# Fitting a nanobody to an ascorbate-specific EIIA protein

A surface that mixes hydrocarbon with polar groups poses a double problem: a binder must cover the greasy parts without stranding groups that need hydrogen bonds. The site on the ascorbate-specific PTS system EIIA component from Bacillota is such a surface, with methionine, isoleucine and tyrosine beside histidine and lysine. All structures and outcomes here are computed predictions, not laboratory measurements.

Target sequence: MKEVISINNIKVNVNVKDWREAIEAAGNILLQNGNIKKKYIDDMVKAVVSMGPYMVITPGFALAHAKPSSDVLENSVSLITLKNPVKFGSINDPVNVVLCIACVDNISHINVLKAVAEKLMIEEMIAKIALCQSVEEVYSLING

Starting nanobody: EVQLVESGGGLVQAGGSLRLSCVASGIDFVLLTQAWYRQPPGNERDWVATIGIRNTEYADSVKGRFTVSRDNAKNTLYLQMNSLEPEDTATYYCWDYLLHIWGQGTLVTVSS

This is the structural model for those sequences.
Amino acid sequence: MKEVISINNIKVNVNVKDWREAIEAAGNILLQNGNIKKKYIDDMVKAVVSMGPYMVITPGFALAHAKPSSDVLENSVSLITLKNPVKFGSINDPVNVVLCIACVDNISHINVLKAVAEKLMIEEMIAKIALCQSVEEVYSLING
Amino acid sequence: EVQLVESGGGLVQAGGSLRLSCVASGIDFVLLTQAWYRQPPGNERDWVATIGIRNTEYADSVKGRFTVSRDNAKNTLYLQMNSLEPEDTATYYCWDYLLHIWGQGTLVTVSS
């Protein structure tokens, strides 16, 4: 099975104060790797402000993303787990796992969404990821 | 190309019912988080209902009268609207949160 997420794009037990910092932390992994420009992170935050906490799609899990754009330089995925869960204002709060998706175009976006959804719809997957204490544990769960 | 297409709108008398449909085309996977919005004449687009993986949420103005549902085998989102009131008159739009796309809308007119 093809790797869903690179081990270098996973961080565990990240400290953040609120949902905005959670999105920024997940996005900064991609920014630091040169996969996106800063504006893509800003666009993700703006989407929550304008549309509400739609990206919290199941208990404990936010799928941070924005529309594909020229601010995405390379298709990429990051994942963080949070030391202290944060609230987005969703019925699915609190959130302790954030996965960020960045895609260069709509076709890539649909394909990446499909791959991520297939893994995350596995029963208990989010809860298992949230309990991981190491990057390697998360990597094995998602890519195994 | 991914599109959302609404249907089922029309003219109905107060107290009546309508069922709206939103068909997603151009995809081969299960849709996860979708919503219905409506835009009354001369007003802003208002949230009506959201359906996620495991839950549904409704605006207070429609609770008990409207039911959102989804048939993933058909990639179709539904809005069952009962006990319609003139204030429900609006163009109804479906929205996919993850794909960031809107449908074109279907007009519902509720006469007194």
């Amino acid at each position: 099975m093809k790797e869903v997420i690179s081990i270098n794009n996973i961080k565990v037990n990240v400290n953040v104060k609120d949902w905005r910092e959670a999105i920024e932390a997940a996005g900064n992994i991609l920014l630091q790797n040169g996969n996106i420009k800063k504006k893509y992170i800003d666009d993700m935050v703006k989407a929550v402000v304008s549309m509400g906490p739609y990206m919290v799609i199941t208990p404990g899990f936010a799928l941070a993303h924005a529309k594909p754009s020229s601010d995405v330089l390379e298709n990429s995925v990051s994942l963080i787990t949070l030391k202290n869960p944060v609230k987005f204002g969703s019925i699915n709060d609190p959130v302790n796992v954030v996965l960020c998706i960045a895609c260069v175009d709509n076709i890539s976006h649909i394909n990446v969404l499909k791959a991520v959804a297939e893994k995350l719809m596995i029963e208990e997957m989010i809860a298992k990821i949230a309990l991981c204490q190491s990057v390697e544990e998360v990597y094995s769960l998602i890519n195994g | 190309e991914v599109q959302l297409v609404e249907s089922g709108g029309g003219l109905v008398q107060a107290g009546g019912s309508l069922r709206l449909s939103c068909v997603a085309s151009g995809i081969d996977f299960v849709l996860l988080t979708q919503a219905w919005y409506r835009q009354p004449p001369g007003n802003e687009r208002d949230w009506v209902a959201t359906i996620g993986i495991r839950n549904t949420e409704y605006a207070d103005s429609v609770k008990g009268r409207f039911t959102v549902s989804r048939d993933n085998a058909k990639n179709t989102l539904y809005l069952q609207m009962n006990s319609l009131e003139p204030e429900d008159t609006a163009t109804y739009y479906c929205w996919d949160y993850l794909l960031h796309i809107w449908g074109q809308g279907t007009l519902v007119t509720v006469s007194s």

Residues are numbered sequentially along each chain, not by an antibody scheme. Of the binder's three variable loops, CDR1 initially lies against a target helix, CDR2 meets target Ile91 and Asn92, and CDR3 reaches target Tyr54 and His65. This design is the first lead.

(1) The variant with Leu98 to Met and His100 to Phe is predicted to bind better and becomes the current lead. In CDR3, Met98 exchanges leucine's contacts with target Leu63 and Leu113 for Tyr54, Ile57 and His65, adding a backbone hydrogen bond to His65. Phe100 gives up histidine's hydrogen bond but extends to target Met51 and Tyr54. Broader nonpolar coverage plausibly helps, though neither mutation can be credited alone.

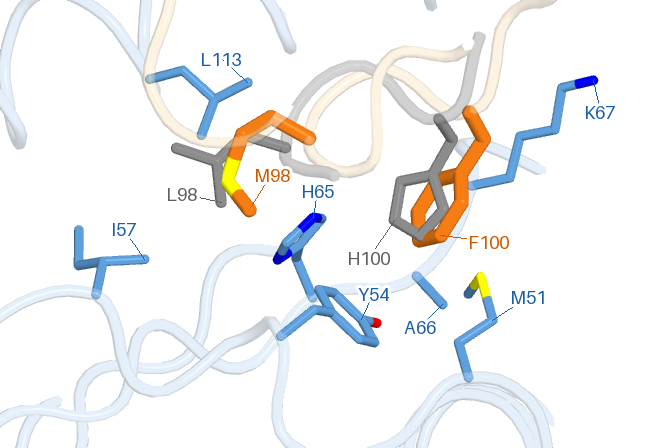
Leu98 to Met and His100 to Phe near target Met51, Tyr54 and His65, with old side chains gray, new ones orange and target residues blue. Each close-up shows one of several predicted models, with close polar atoms joined by dashes; the text goes by what most predictions agree on, which may be fewer bonds.

(2) With Asp28 to Glu and Leu32 to Phe, predicted affinity seems about the same, and the lead stands. In CDR1, either acid at position 28 only grazes target Lys114. Phe32 settles against target Ile57, Leu113, Ala117 and Met121, where leucine made little contact, but binder Val30 loses target Lys114. The gain and loss may cancel.

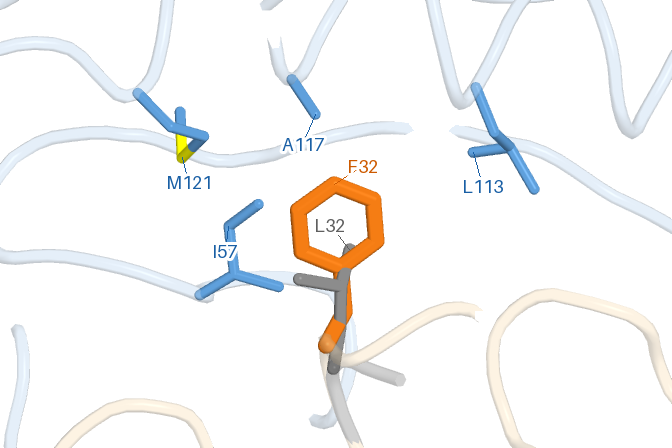
Leu32 to Phe beside target Ile57, Leu113, Ala117 and Met121.

(3) The binder bearing Ile27 to Glu and Tyr97 to Asp is modelled to engage less tightly and is set aside. Glu27 loses isoleucine's contacts with target Ile107 and Ile110, while Asp97 keeps target Tyr54 but loses Met51. Placing carboxylates near nonpolar surface probably carries a desolvation cost.

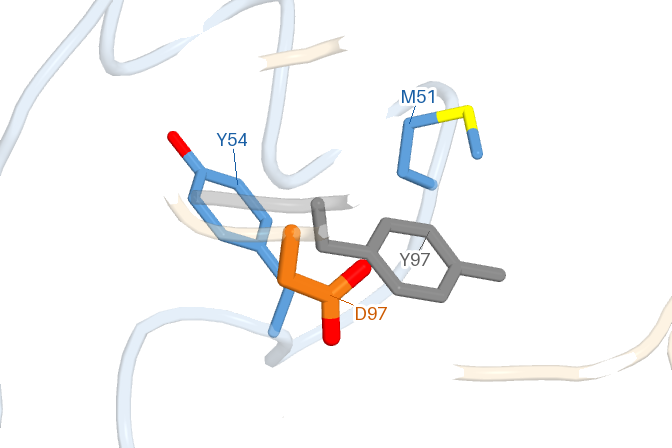
Tyr97 to Asp beside target Met51 and Tyr54.

(4) Phe29 to Leu with Val30 to Leu seems to leave predicted complex formation unaffected, so neither is kept. Phe29 had only brushed target Ile110, and Val30 had rested on target Lys114 and Ala117. Neither leucine makes lasting contact, suggesting that those CDR1 contacts are dispensable.

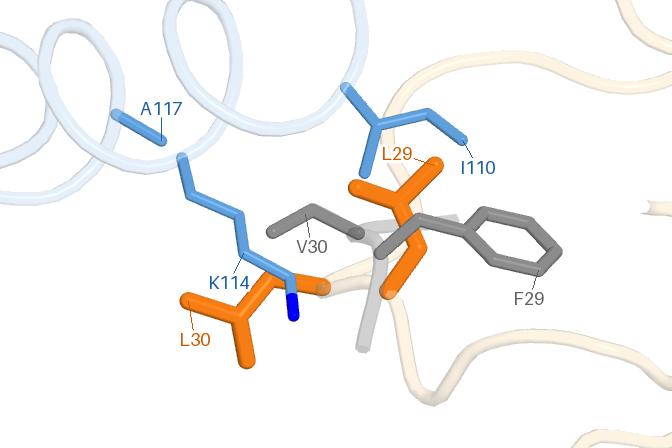
Phe29 to Leu and Val30 to Leu near target Ile110, Lys114 and Ala117.

(5) Relative to the current lead, the combination of Ile27 to Glu, Met98 to Asn and Phe100 to Glu is predicted to bind far worse and is discarded. Three nonpolar side chains that covered target residues including Ile110, Ile57 and Tyr54 become polar or charged. Lost hydrophobic burial is a reasonable inference, but the binder cannot be placed reliably enough to read new contacts.

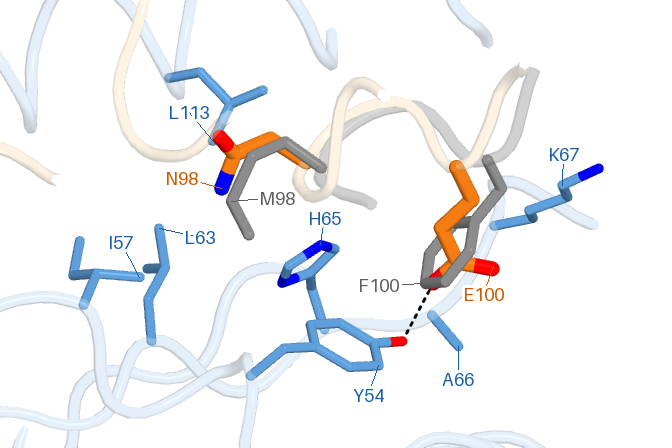
Met98 to Asn and Phe100 to Glu, with target Tyr54, Ile57, His65 and Lys67.

(6) With Val30 to Gln and Arg54 to Trp, the binder is expected to bind about as tightly, leaving the lead unchanged. Gln30 loses valine's hold on the target helix. In CDR2, Trp54 retains arginine's contact with target Pro59 and adds Thr58, without evident net benefit.

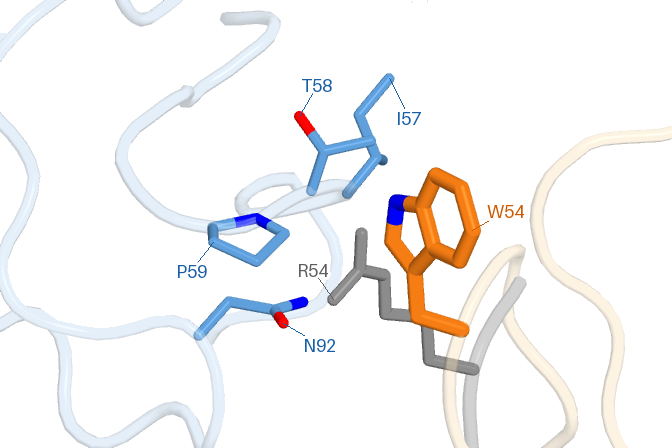
Arg54 to Trp near target Thr58 and Pro59.

(7) The variant with Ile53 to Val and Tyr97 to Val is predicted to bind worse and is dropped. The shorter Val53 loses target Ile57 and scarcely reaches Met121, while Val97 keeps target Tyr54 but loses Met51. Binder framework residue Tyr37 picks up Met51, apparently without making up the difference.

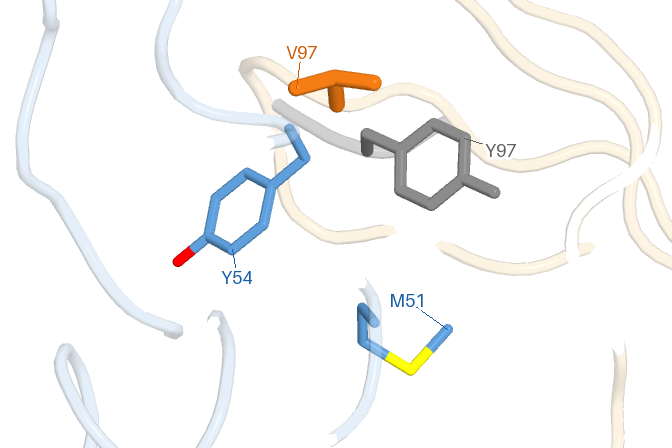
Tyr97 to Val beside target Met51 and Tyr54.

(8) With Asp28 to Trp and Tyr97 to Leu, computed affinity appears lower, and the lead stands. Trp28 rests on target Ile110, which aspartate only skimmed, and Leu97 trades target Met51 for Met55 and His65. Meanwhile binder Val30, Arg54 and Phe100 each lose a contact, which may outweigh the local gains.

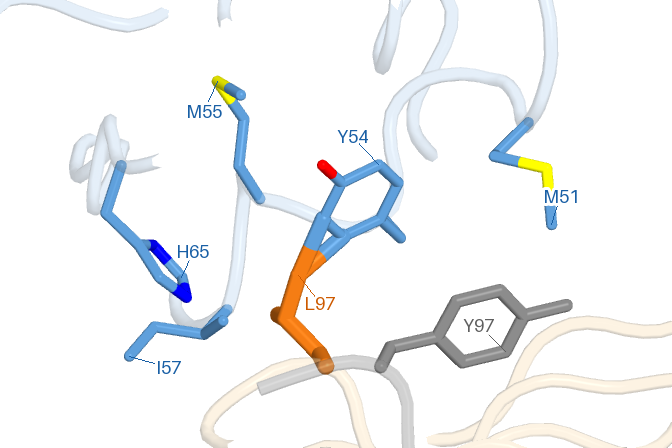
Tyr97 to Leu among target Met51, Tyr54, Met55 and His65.

(9) The binder bearing Ile27 to Leu, Tyr97 to Ser and Met98 to Glu is modelled to engage about as tightly and is not adopted. Leu27 leaves the target, Ser97 loses target Met51, and Glu98 lies against target His109 and Leu113 instead of Tyr54 and Ile57. Both backbone hydrogen bonds to target His65 survive. The binder also shifts, giving its Leu32 and Thr33 new contacts that may compensate.

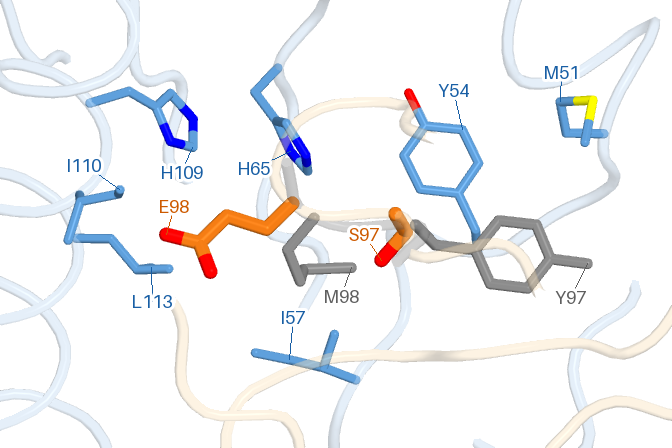
Tyr97 to Ser and Met98 to Glu near target Tyr54, His65, His109 and Leu113.

(10) Ile27 to Ser, Phe29 to Thr and Thr33 to Leu together seem to leave predicted binding unchanged, and the lead remains. Ser27 loses the target's Ile107 and Ile110, while position 29 stays marginal. Leu33 makes fuller contact with target Tyr54 than threonine did, possibly offsetting the loss.

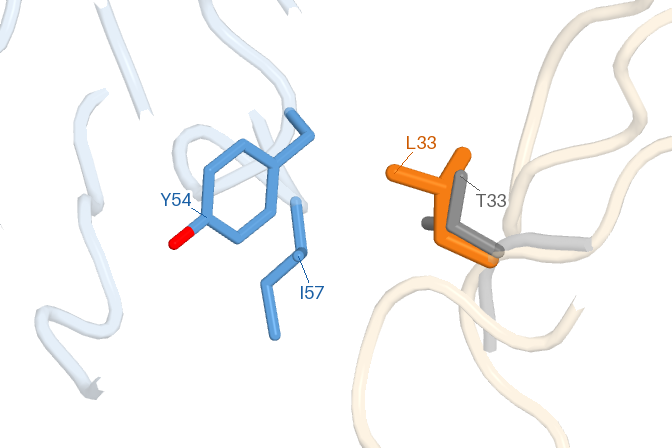
Thr33 to Leu beside target Tyr54 and Ile57.

(11) Relative to the current lead, Arg54 to Ser with Phe100 to Met probably binds about the same, by prediction, and is not kept. Ser54 loses target Pro59. Met100 releases target Met51 and Tyr54 but still covers His65, Ala66 and Lys67, suggesting that a flexible nonpolar chain can stand in for the ring.

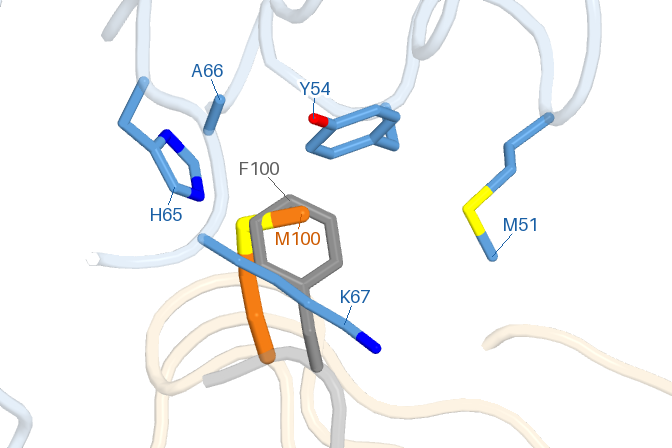
Phe100 to Met near target His65, Ala66 and Lys67.

(12) With Phe29 to Ser, Thr33 to Gly and Phe100 to His, the binder is expected to bind less tightly and is set aside. Positions 29 and 33 lose their faint contacts. His100 regains its hydrogen bond to target His65 but gives up Met51 and Tyr54. That may be a poor exchange, although glycine could also loosen CDR1.

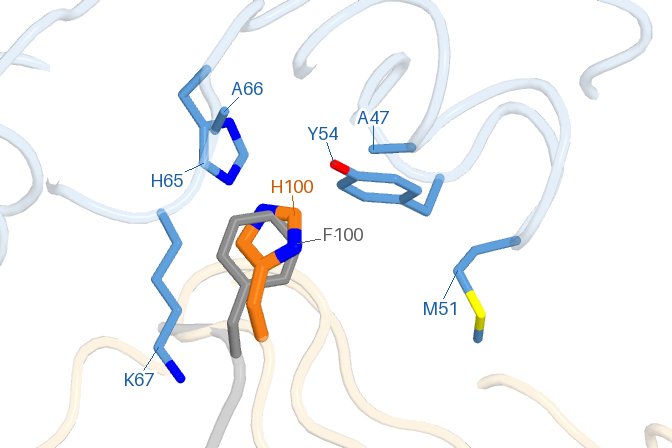
Phe100 to His near target Met51, Tyr54 and His65.

(13) The variant with Thr33 to Val, Ile53 to Val and Tyr97 to Pro is predicted to bind better, and all three mutations enter the current lead. Val33 replaces a hydroxyl with a methyl and closes onto target Tyr54 and Ile57. Val53 trades target Ile57 for Thr58 while keeping Met121. Pro97 loses target Met51 but preserves the Tyr54 contact and the backbone hydrogen bond to His65. Binder Phe100 leaves target Tyr54, but binder Ala35 now touches it and Tyr37 hydrogen bonds to it. Since Val53 also appears in variant 7, the gain plausibly reflects this new fit around the target's tyrosine.

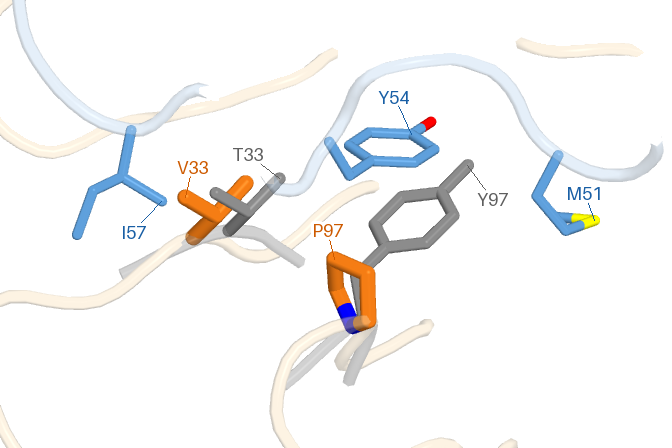
Tyr97 to Pro and Thr33 to Val near target Met51, Tyr54 and Ile57.

(14) With Ile27 to Pro and Phe100 to Leu, computed affinity appears far lower, and the lead stands. Pro27 retains little of isoleucine's contact with target Ile110. Leu100 exchanges target Ala47 for Tyr54 and adds a backbone hydrogen bond to Lys67. However, target Tyr54 loses its contacts with binder Val33 and Ala35 and its hydrogen bond to Tyr37, a likely source of the decline.

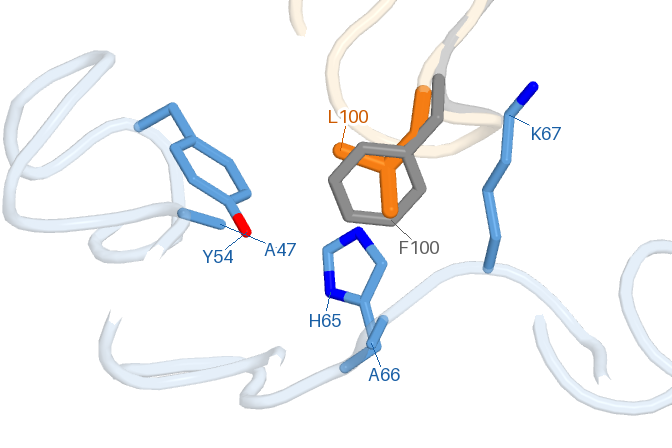
Phe100 to Leu near target Ala47, Tyr54 and Lys67.

(15) The binder bearing Phe29 to Tyr and Val30 to Ile is modelled to engage more tightly and becomes the current lead. Neither old residue held a stable contact. Tyr29 now just grazes target Ile110, Ile30 makes no lasting contact, and binder Ile27 loses Ile110. These contacts do not explain the improvement.

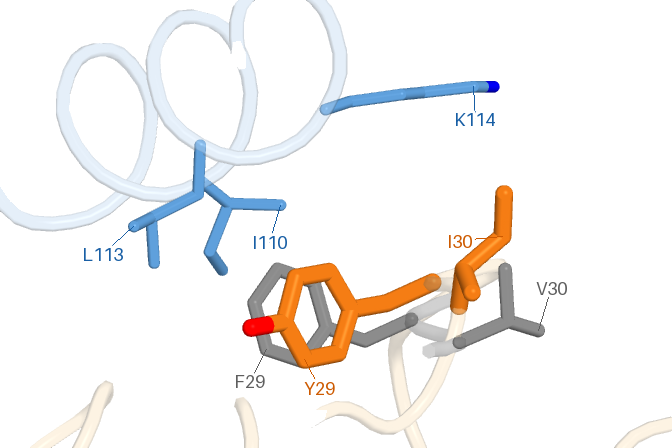
Phe29 to Tyr and Val30 to Ile, with target Ile110, Leu113 and Lys114.

Variant 15 is the best design overall, carrying Tyr29, Ile30, Val33, Val53, Pro97, Met98 and Phe100. Its interface is confidently modelled, and its predicted binding is far better than that of the starting nanobody.

Final sequence: EVQLVESGGGLVQAGGSLRLSCVASGIDYILLVQAWYRQPPGNERDWVATIGVRNTEYADSVKGRFTVSRDNAKNTLYLQMNSLEPEDTATYYCWDPMLFIWGQGTLVTVSS

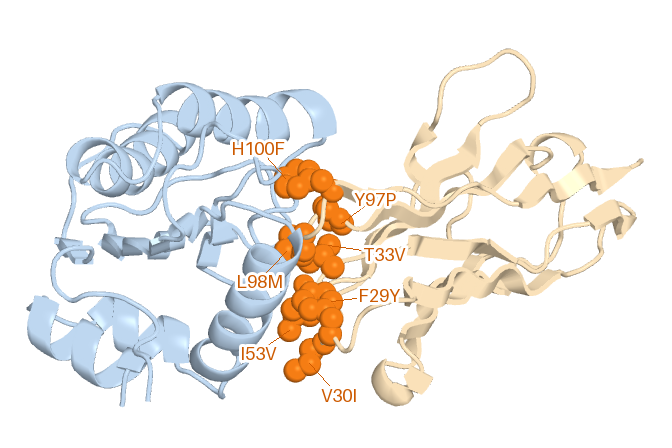
The final complex, with the target pale blue, the binder pale orange and side chains that differ from the start as orange spheres.

The predictions favor a binder that surrounds target Tyr54 and Met51 with nonpolar surface while making backbone hydrogen bonds to His65. Compact binder residues Val33, Ala35 and Pro97 fit around the tyrosine, Tyr37 hydrogen bonds to it, and Trp95 and Trp102 cover the methionine. Binder position 98 suits a flexible nonpolar chain against target Ile57, and position 100 suits phenylalanine, or possibly methionine, along target His65 to Lys67. In CDR2, Val53 meets target Met121 and Asn55 hydrogen bonds to target Asn92.

The predictions disfavor making binder positions 27, 98 and 100 polar together, or pairing Pro27 with Leu100. Variants with Asp, Val or Leu at binder position 97 also fare worse, and those adding aromatic bulk at 28, 32 or 54 show no net gain. Because every variant changes several residues, these preferences apply most securely to combinations.